# Mutating a nanobody against an HPt domain-containing protein

The target, an HPt domain-containing protein from Betaproteobacteria: MSQAVFLSMAKAIDYLGDPSNAQQLLGTLESTLETEVPSIAAAIESQDFSHLQKIWHQLKGFAPVFCHDQLVAEIVQTETLCKRIQLQEEQSAALNASAQLLIHLQELLTEVKAQRAS

The starting nanobody, numbered sequentially rather than by an antibody scheme: EVQLVESGGGLVQPGGSLRLSCAASGFTFEKYSMSWVRQAPGKGLEWVADIDFVDGDGYYVDSVKGRFTISRDNAKKSLYLQMNSLRAEDTAVYYCARGGFRWFFEELLGHRGQGTLVTVSS

The two are predicted to dock like this:
């Protein structure tokens, strides 16, 4: 009965043209997320906003293919927060948004793994 | 039906310019980042540039920074690549693709056009 909160197989199938190609993308997505989740966590801990912005840009580029619109919007907003930091008080908002997005990406990874299991 | 049709390629001398166009149909163009990728003779695919769907920021592979400019016109559902100061190593088939991926996932290129050939030769 549960539906994926972040992963949309319907969007992926629509984008790639068939379910087999969409299923293959999940394997690549799982590998990518497993690599990037620790990298994001490290960048948050070191407050490396330039590195965070680059990671979020890359996610923004492919998330519309397989993520529901609310996660896509969160990625866009979080990247913007990291990109536009000019004042010290803006750092706190960018870090909070990045930490929340990391939690949601970990949930996305769980959903991807569940979709790949038969 | 999703369609991407590239045009504007041709033969040009080093230092010359070309402007590539990509006409898109069959999807909500303004909701997607768009990219240009290229394949040089005998080589694999290389990401060249992407443009996001929010603020229109362009991102480029280092070898083309300062020479190429990616742009889009959402009203015309079109993507462009202005290529200046062309070099022999820019010789490739250039493809327009839906999505913006510096992390180049070959699976995401299932909706690319047929490409347009750019030849830079003296």
């Amino acid at each position: 009965m549960s539906q994926a909160v972040f992963l949309s197989m319907a969007k992926a199938i629509d984008y790639l043209g068939d379910p087999s190609n969409a299923q293959q993308l999940l394997g690549t997505l799982e590998s990518t997320l497993e690599t990037e989740v620790p990298s994001i966590a490290a960048a948050i801990e070191s407050q490396d906003f330039s590195h965070l912005q680059k990671i979020w840009h890359q996610l923004k580029g492919f998330a519309p293919v397989f993520c529901h619109d609310q996660l896509v919007a969160e990625i866009v907003q979080t990247e913007t927060l990291c990109k536009r930091i000019q004042l010290q008080e803006e750092q706190s908002a960018a870090l909070n948004a990045s930490a929340q997005l990391l939690i949601h990406l970990q949930e996305l990874l769980t959903e991807v793994k569940a979709q790949r299991a038969s | 039906e999703v369609q991407l049709v590239e045009s504007g390629g041709g033969l040009v001398q080093p230092g010359g310019s070309l402007r590539l166009s990509c006409a898109a149909s069959g999807f909500t163009f303004e909701k997607y980042s768009m990219s240009w990728v290229r394949q040089a003779p005998g080589k694999g695919l290389e990401w060249v540039a992407d443009i996001d769907f929010v603020d229109g920021d362009g991102y480029y592979v280092d070898s083309v920074k300062g020479r190429f400019t990616i742009s889009r016109d959402n009203a015309k559902k079109s993507l462009y690549l202005q290529m200046n100061s062309l070099r022999a190593e820019d010789t490739a088939v250039y493809y327009c693709a839906r999505g913006g991926f510096r992390w180049f996932f070959e699976e995401l290129l299932g909706h690319r056009g047929q490409g347009t050939l750019v030849t830079v030769s003296s």

All structures and binding effects here are predicted by computer, not measured in a laboratory.

## Round 1: Phe53Trp

Phe53Trp, in the binder's CDR2 loop, leaves computed binding about the same. Phenylalanine rests against target Lys60, Pro64 and Val76, and the larger tryptophan trades Lys60 for Val72. In CDR3, binder Phe104 gains contact with target Leu29, while binder Gly100 loses its backbone hydrogen bond to target Gly61. These exchanges may cancel out. The starting design remains the parent sequence.

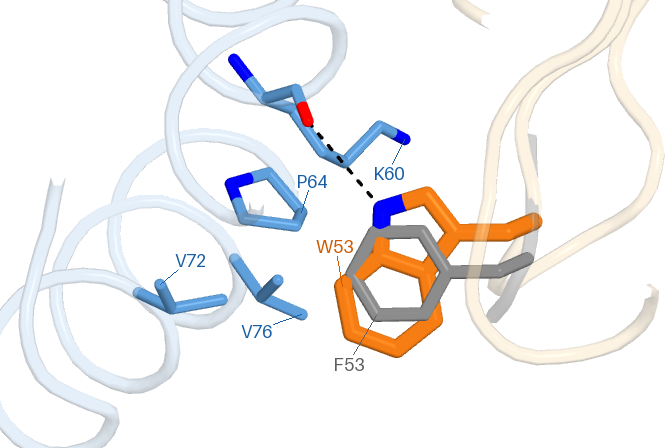
Phe53Trp beside target Lys60, Pro64, Val72 and Val76, with the old side chain gray, the new one orange and target residues blue. Throughout, dashed lines are the polar contacts of just the one model drawn; the text goes by what most predictions agree on, which may be fewer bonds.

## Round 2: Phe53Trp and Arg98Phe

When Phe53Trp is paired with Arg98Phe in CDR3, computed binding goes up. Trp53 now reaches target Val72 while keeping Lys60, and hydrogen bonds to that lysine's backbone. Phe98, like the arginine, lies against target Tyr15 and bonds to it through the binder's backbone.

Since Trp53 alone makes little difference, Phe98 appears to contribute, perhaps because an uncharged, hydrophobic side chain suits the tyrosine ring. Both mutations enter the parent sequence.

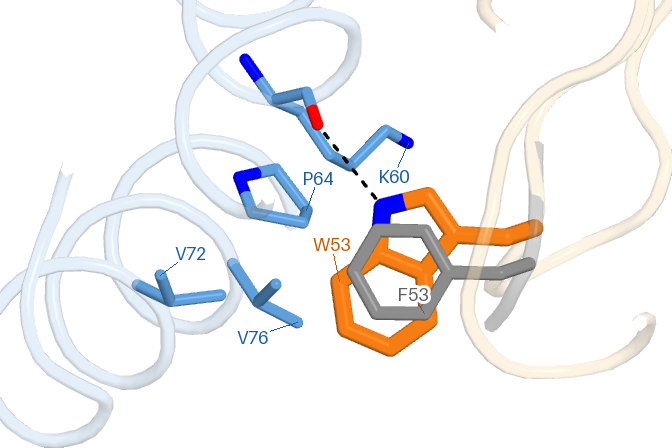
Phe53Trp with target Lys60, Pro64, Val72 and Val76.

## Round 3: Asp50Thr and Trp103Tyr

Asp50Thr in CDR2 and Trp103Tyr in CDR3 are together predicted to be damaging. Asp50 hydrogen bonds to target His57, whereas threonine finds no lasting partner. Trp103 spreads across target Thr32, Glu36, Ile55, Gln58 and Leu59, but the smaller tyrosine covers only Thr32, Gln58 and Phe62. Either the missing bond or the reduced coverage could be responsible, and neither mutation is kept.

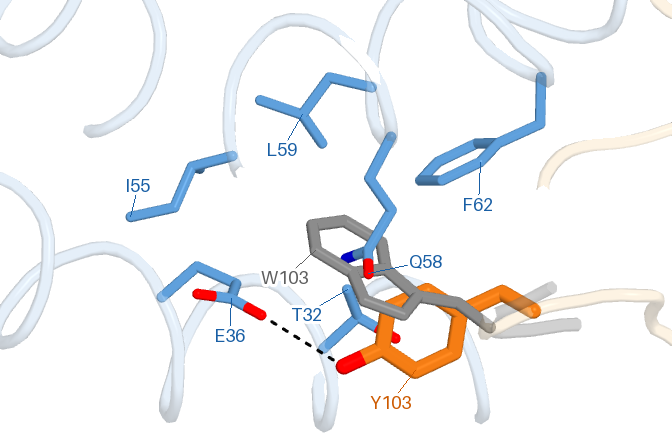
Trp103Tyr among target Thr32, Glu36, Ile55, Gln58, Leu59 and Phe62.

## Round 4: Phe101Ser

With Phe101Ser in CDR3, the modelled interaction gets stronger. Phenylalanine touches target Gly61, Phe62 and Val65. Serine keeps only Phe62, but adds a hydrogen bond to target Gln58, and neighbouring binder Gly100 recovers its backbone bond to Gly61.

A small polar residue may let the loop settle better against the target helix. That seems to outweigh the loss of binder Trp53's hydrogen bond and binder Leu108's contact with target Leu25. Ser101 is carried forward.

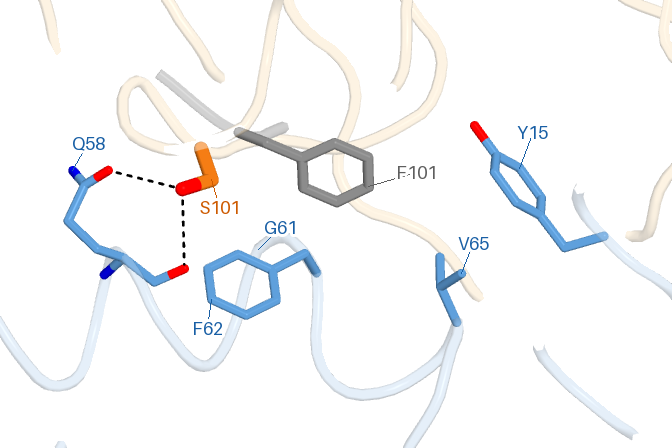
Phe101Ser with target Tyr15, Gln58, Gly61, Phe62 and Val65.

## Round 5: Phe98Leu

Phe98Leu is predicted to be tolerated, with no clear gain. Leucine still leans on target Tyr15, although the backbone hydrogen bond to it disappears, and binder Trp53 gains contact with target Lys60. An aromatic ring therefore seems optional at position 98 if another hydrophobic group replaces it. The parent sequence keeps Phe98.

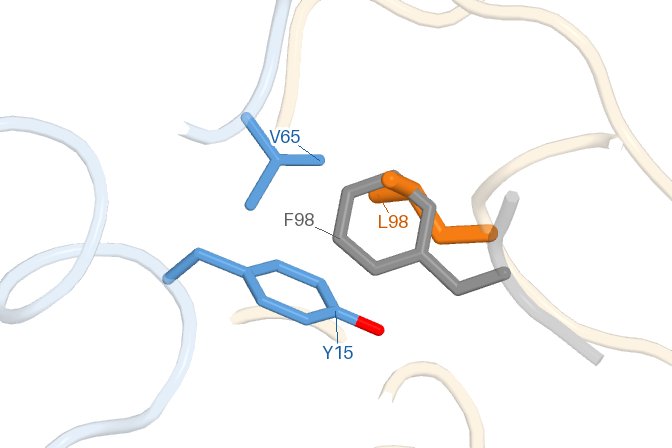
Phe98Leu near target Tyr15 and Val65.

## Round 6: Ser33Glu and Arg102Glu

Combining Ser33Glu in CDR1 with Arg102Glu in CDR3 sends computed binding up. Glu33 touches target Gly61, just as serine does. Glu102 preserves arginine's backbone hydrogen bond to target Gln58 and replaces simple contact with a side-chain bond.

Binder Ser101 and Trp103 also engage Gln58 more fully, though Ser101 leaves target Phe62 and binder Gly100 loses its backbone bond. The richer network around Gln58 is a plausible cause, but neither mutation is tested alone. Both join the parent sequence.

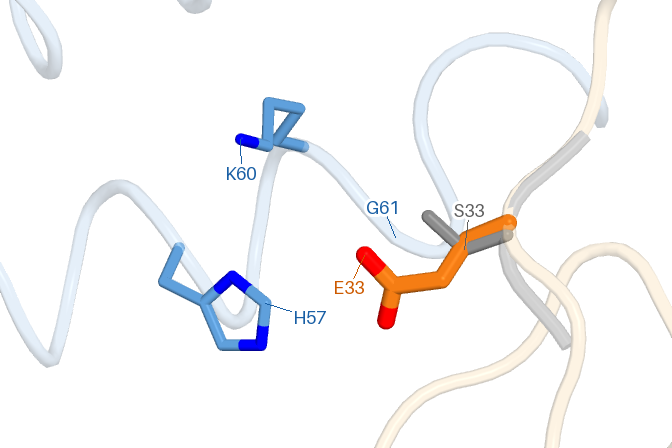
Ser33Glu beside target His57, Lys60 and Gly61.

## Round 7: Glu33Thr

Glu33Thr is predicted to be advantageous. Both side chains touch target Gly61, but with threonine, binder Gly100 regains its backbone bond to that glycine, while binder Glu102 gives up its side-chain bond to target Gln58. A compact, neutral residue may fit better than glutamate where the two backbones approach closely. Thr33 is kept.

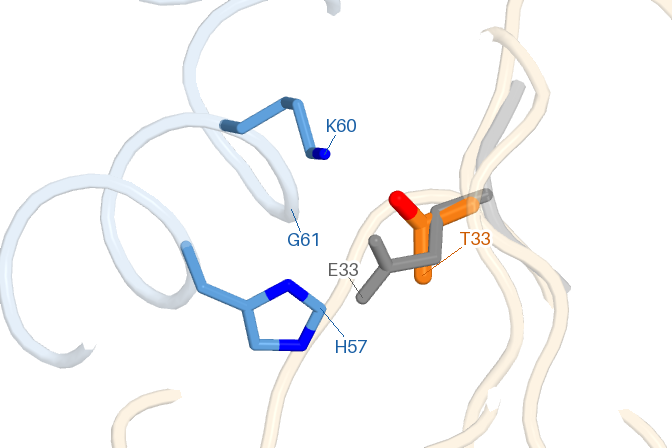
Glu33Thr beside target His57, Lys60 and Gly61.

## Round 8: Asp55Ser

After Asp55Ser in CDR2, computed binding goes down sharply. Aspartate forms salt bridges with target Lys83 and Arg84, whereas serine manages only a hydrogen bond to Lys83. Binder Thr33 and Gly100 also lose their links to target Gly61. This positive patch appears to need a negative charge, for which a hydroxyl is a poor substitute. Asp55 stays.

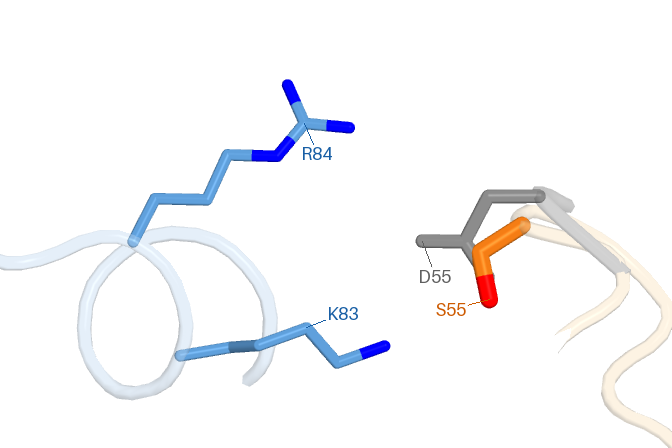
Asp55Ser with target Lys83 and Arg84.

## Round 9: Tyr59His and Phe98Leu

Tyr59His in CDR2, together with Phe98Leu, makes the modelled interaction weaker. Tyr59 lies against target His57 and hydrogen bonds to target Gln53. The shorter histidine stays on His57 and bonds to it instead of Gln53. Leu98 retains both kinds of contact with target Tyr15.

Because Leu98 is tolerated in round 5, suspicion falls on His59, though the parent sequence has changed since then. Both mutations are dropped.

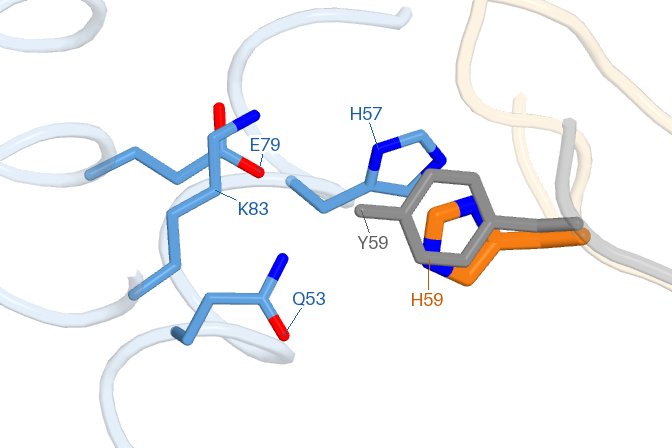
Tyr59His with target Gln53, His57, Glu79 and Lys83.

## Round 10: Glu107Leu and Gly110Val

With Glu107Leu and Gly110Val, both in CDR3, the modelled interaction gets stronger. Glu107 sits against target Leu25 and Thr28. Leucine instead nestles among target Tyr15, Phe62, Val65 and Phe66, with a backbone hydrogen bond to Tyr15. Val110 reaches target Tyr15 and Leu16, where glycine has no consistent contact.

Binder Glu106 takes over at Leu25 and Thr28, and binder Asp52 gains a salt bridge to target Lys83. Covering more hydrophobic surface probably outweighs some lost contact at binder Thr33 and Trp103. The pair enters the parent sequence.

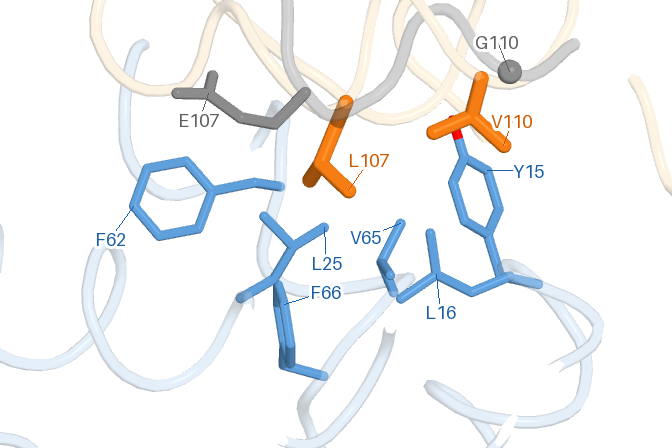
Glu107Leu and Gly110Val with target Tyr15, Leu16, Leu25, Phe62, Val65 and Phe66, the old binder overlaid on the new pose.

## Round 11: Gly100Asn and Phe104Met

The CDR3 pair Gly100Asn and Phe104Met brings computed binding down. Gly100 now only grazes target Gly61 and Phe62, and asparagine makes a backbone bond to Gly61. Phe104 fits among target Leu25, Thr28, Leu29, Phe62 and Phe66. Methionine misses Leu25, and binder Leu107 slips off Phe62.

A flexible chain may fill this site less well than a ring, or the loop may need glycine's freedom. The parent sequence is unchanged.

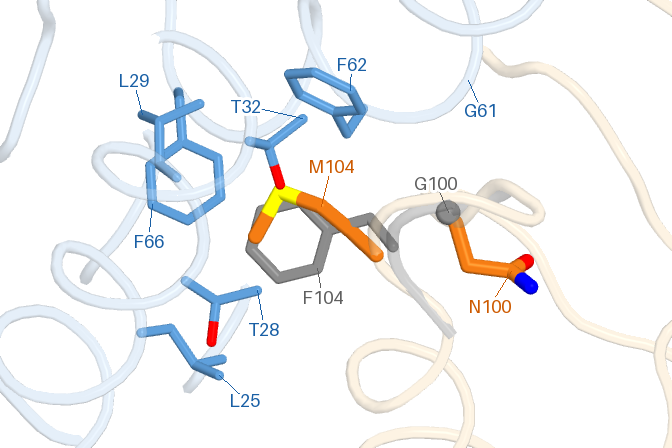
Phe104Met and Gly100Asn with target Leu25, Thr28, Leu29, Thr32, Gly61, Phe62 and Phe66.

## Round 12: Thr33Ser and Trp53Phe

Thr33Ser and Trp53Phe, which restore two starting residues, are predicted to be severely damaging. Local contacts do not explain it: Phe53 touches the same target residues as tryptophan, and Ser33 meets target Gly61, which threonine now only brushes. Farther away, binder Leu107 loses its hold on target Tyr15 and binder Glu106 leaves target Leu25, so the effect may be indirect. Thr33 and Trp53 remain.

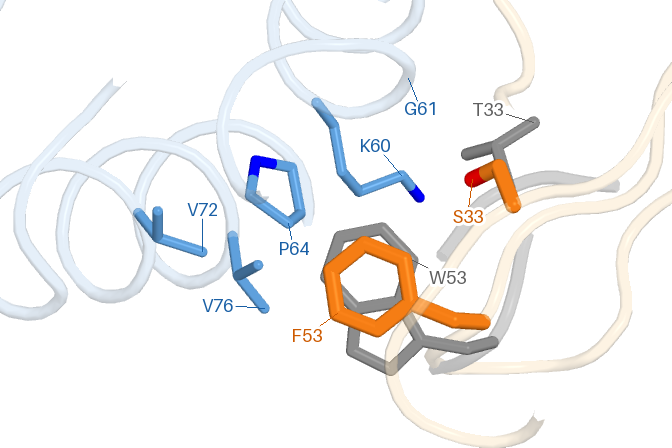
Trp53Phe and Thr33Ser with target Lys60, Gly61, Pro64, Val72 and Val76.

## Round 13: Val54Phe and Glu106Thr

With Val54Phe in CDR2 and Glu106Thr in CDR3, the modelled interaction gets much weaker. Despite its bulk, Phe54 touches only target Val76, as valine does. Thr106 loses glutamate's contacts with target Leu25 and Thr28, including the hydrogen bond to Thr28.

Binder Asp52 also loses its salt bridge to target Lys83, while binder Asp55 gains one to target Lys60 but comes near the negative Glu79. Shorter reach at 106 and disturbed charge pairing could both contribute. Neither mutation is kept.

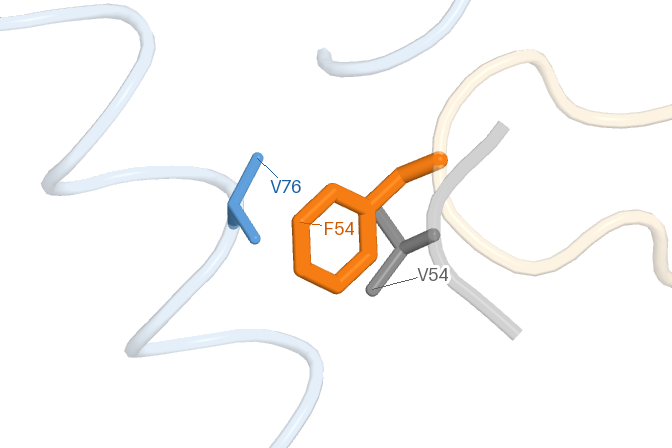
Val54Phe next to target Val76.

## Round 14: Asp55Pro and Phe104Pro

Asp55Pro and Phe104Pro send computed binding steeply down. Pro55 touches target Lys83 but cannot form aspartate's salt bridges, and Pro104 retains only target Thr28 from phenylalanine's site. The binder also shifts on the target, possibly because proline constrains the backbone of both loops. The pair is discarded.

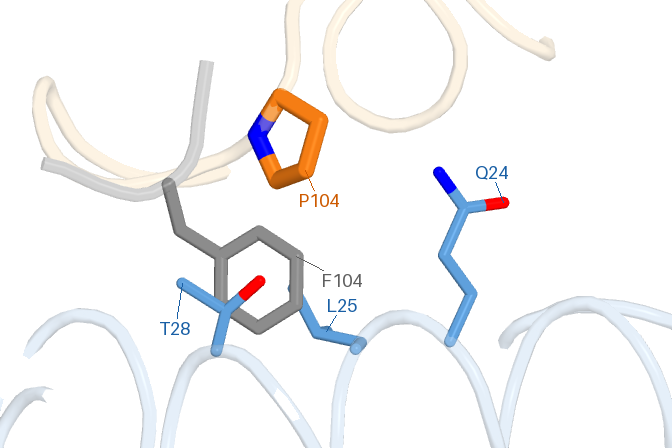
Phe104Pro with target Gln24, Leu25 and Thr28, the old binder overlaid on the new pose.

## Round 15: Asp50Asn and Phe104Asn

Together, Asp50Asn and Phe104Asn are predicted to be highly damaging. Asn50 keeps the hydrogen bond to target His57, though without aspartate's charge. Asn104 holds target Thr28 and Phe62 but loses Leu25, Leu29 and Phe66, and binder Leu107 no longer rests on target Tyr15 or Val65. A polar amide in a hydrophobic site is a likely cause, although the lost charge may matter too. The parent sequence stands.

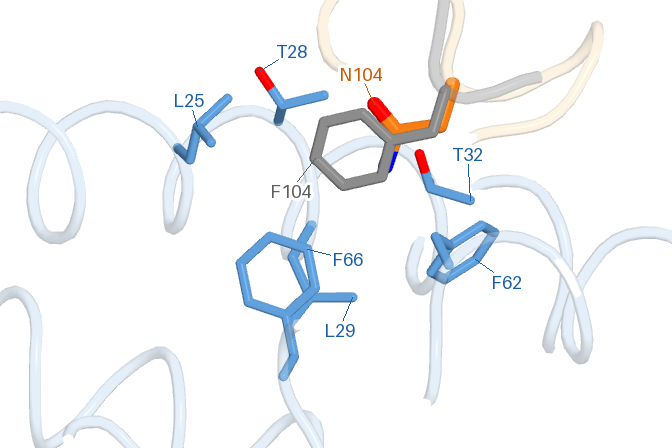
Phe104Asn among target Leu25, Thr28, Leu29, Thr32, Phe62 and Phe66.

## Round 16: Thr33Ser and Phe98Arg

With Thr33Ser and Phe98Arg, computed binding goes down. Their own contacts hardly change: residue 33 still skims target Lys60 and Gly61, and residue 98 still holds target Tyr15. Around that tyrosine, however, binder Leu107 loses its backbone bond and Val110 its contact, while binder Tyr32 moves in. Arginine may unsettle this hydrophobic cluster, consistent with round 2, but its effect is not isolated. Neither mutation is adopted.

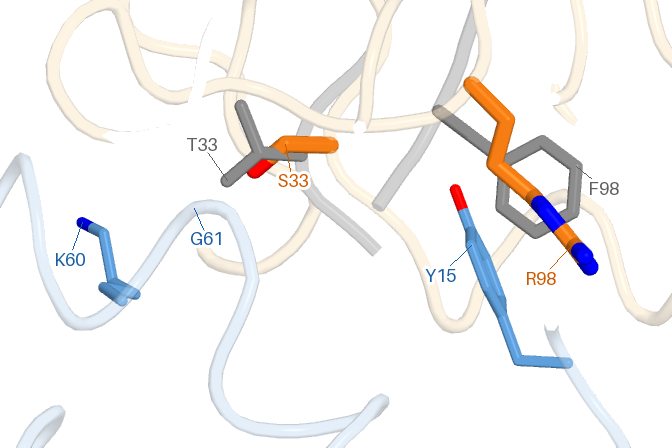
Phe98Arg and Thr33Ser with target Tyr15, Lys60 and Gly61.

## The resulting design

The best design comes from round 10 and carries Ser33Thr, Phe53Trp, Arg98Phe, Phe101Ser, Arg102Glu, Glu107Leu and Gly110Val. Its computed binding is far better than the starting nanobody's, and its interface is predicted with confidence.

Its sequence: EVQLVESGGGLVQPGGSLRLSCAASGFTFEKYTMSWVRQAPGKGLEWVADIDWVDGDGYYVDSVKGRFTISRDNAKKSLYLQMNSLRAEDTAVYYCAFGGSEWFFELLLVHRGQGTLVTVSS

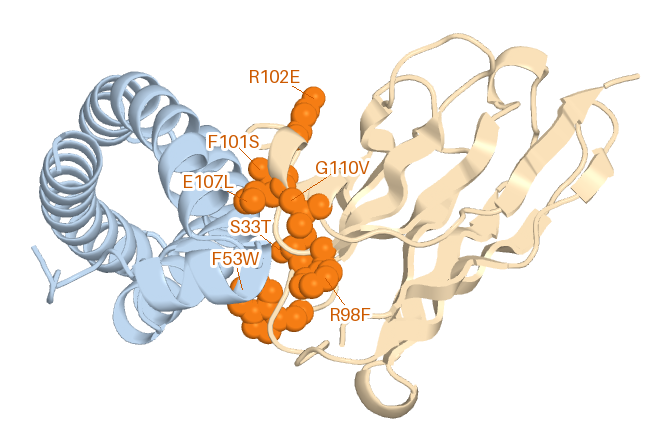
The whole final complex, with the target pale blue, the binder pale orange and side chains that differ from the start as orange spheres.

## What this target wants from a binder

The predictions favor hydrophobic CDR3 side chains over the target's nonpolar helical surface. Binder Phe104 fills the site around target Leu25, Leu29, Phe62 and Phe66, while binder Phe98, Leu107 and Val110 surround target Tyr15. Leucine is also tolerated at 98. Tryptophans at binder positions 53 and 103 provide broad contact, though the support for both comes from paired mutations.

Near target Gln58 and Gly61, the predictions favor small polar residues, namely binder Ser101 and Thr33, alongside backbone hydrogen bonds from Glu102 and Trp103. The target's Lys60, Lys83 and Arg84 are matched by binder Asp52, Asp55 and Asp57, with the clearest evidence for Asp55. Binder Asp50, Tyr59 and Glu106 add hydrogen bonds to target His57, Gln53 and Thr28, respectively.

The changes the predictions argue against are removing the charge at binder position 55 and, on the evidence of pairs, replacing Phe104 with a flexible, polar or proline residue or shortening Tyr59 or Glu106. Bulk is not useful everywhere either, since serine is predicted to outperform phenylalanine at 101.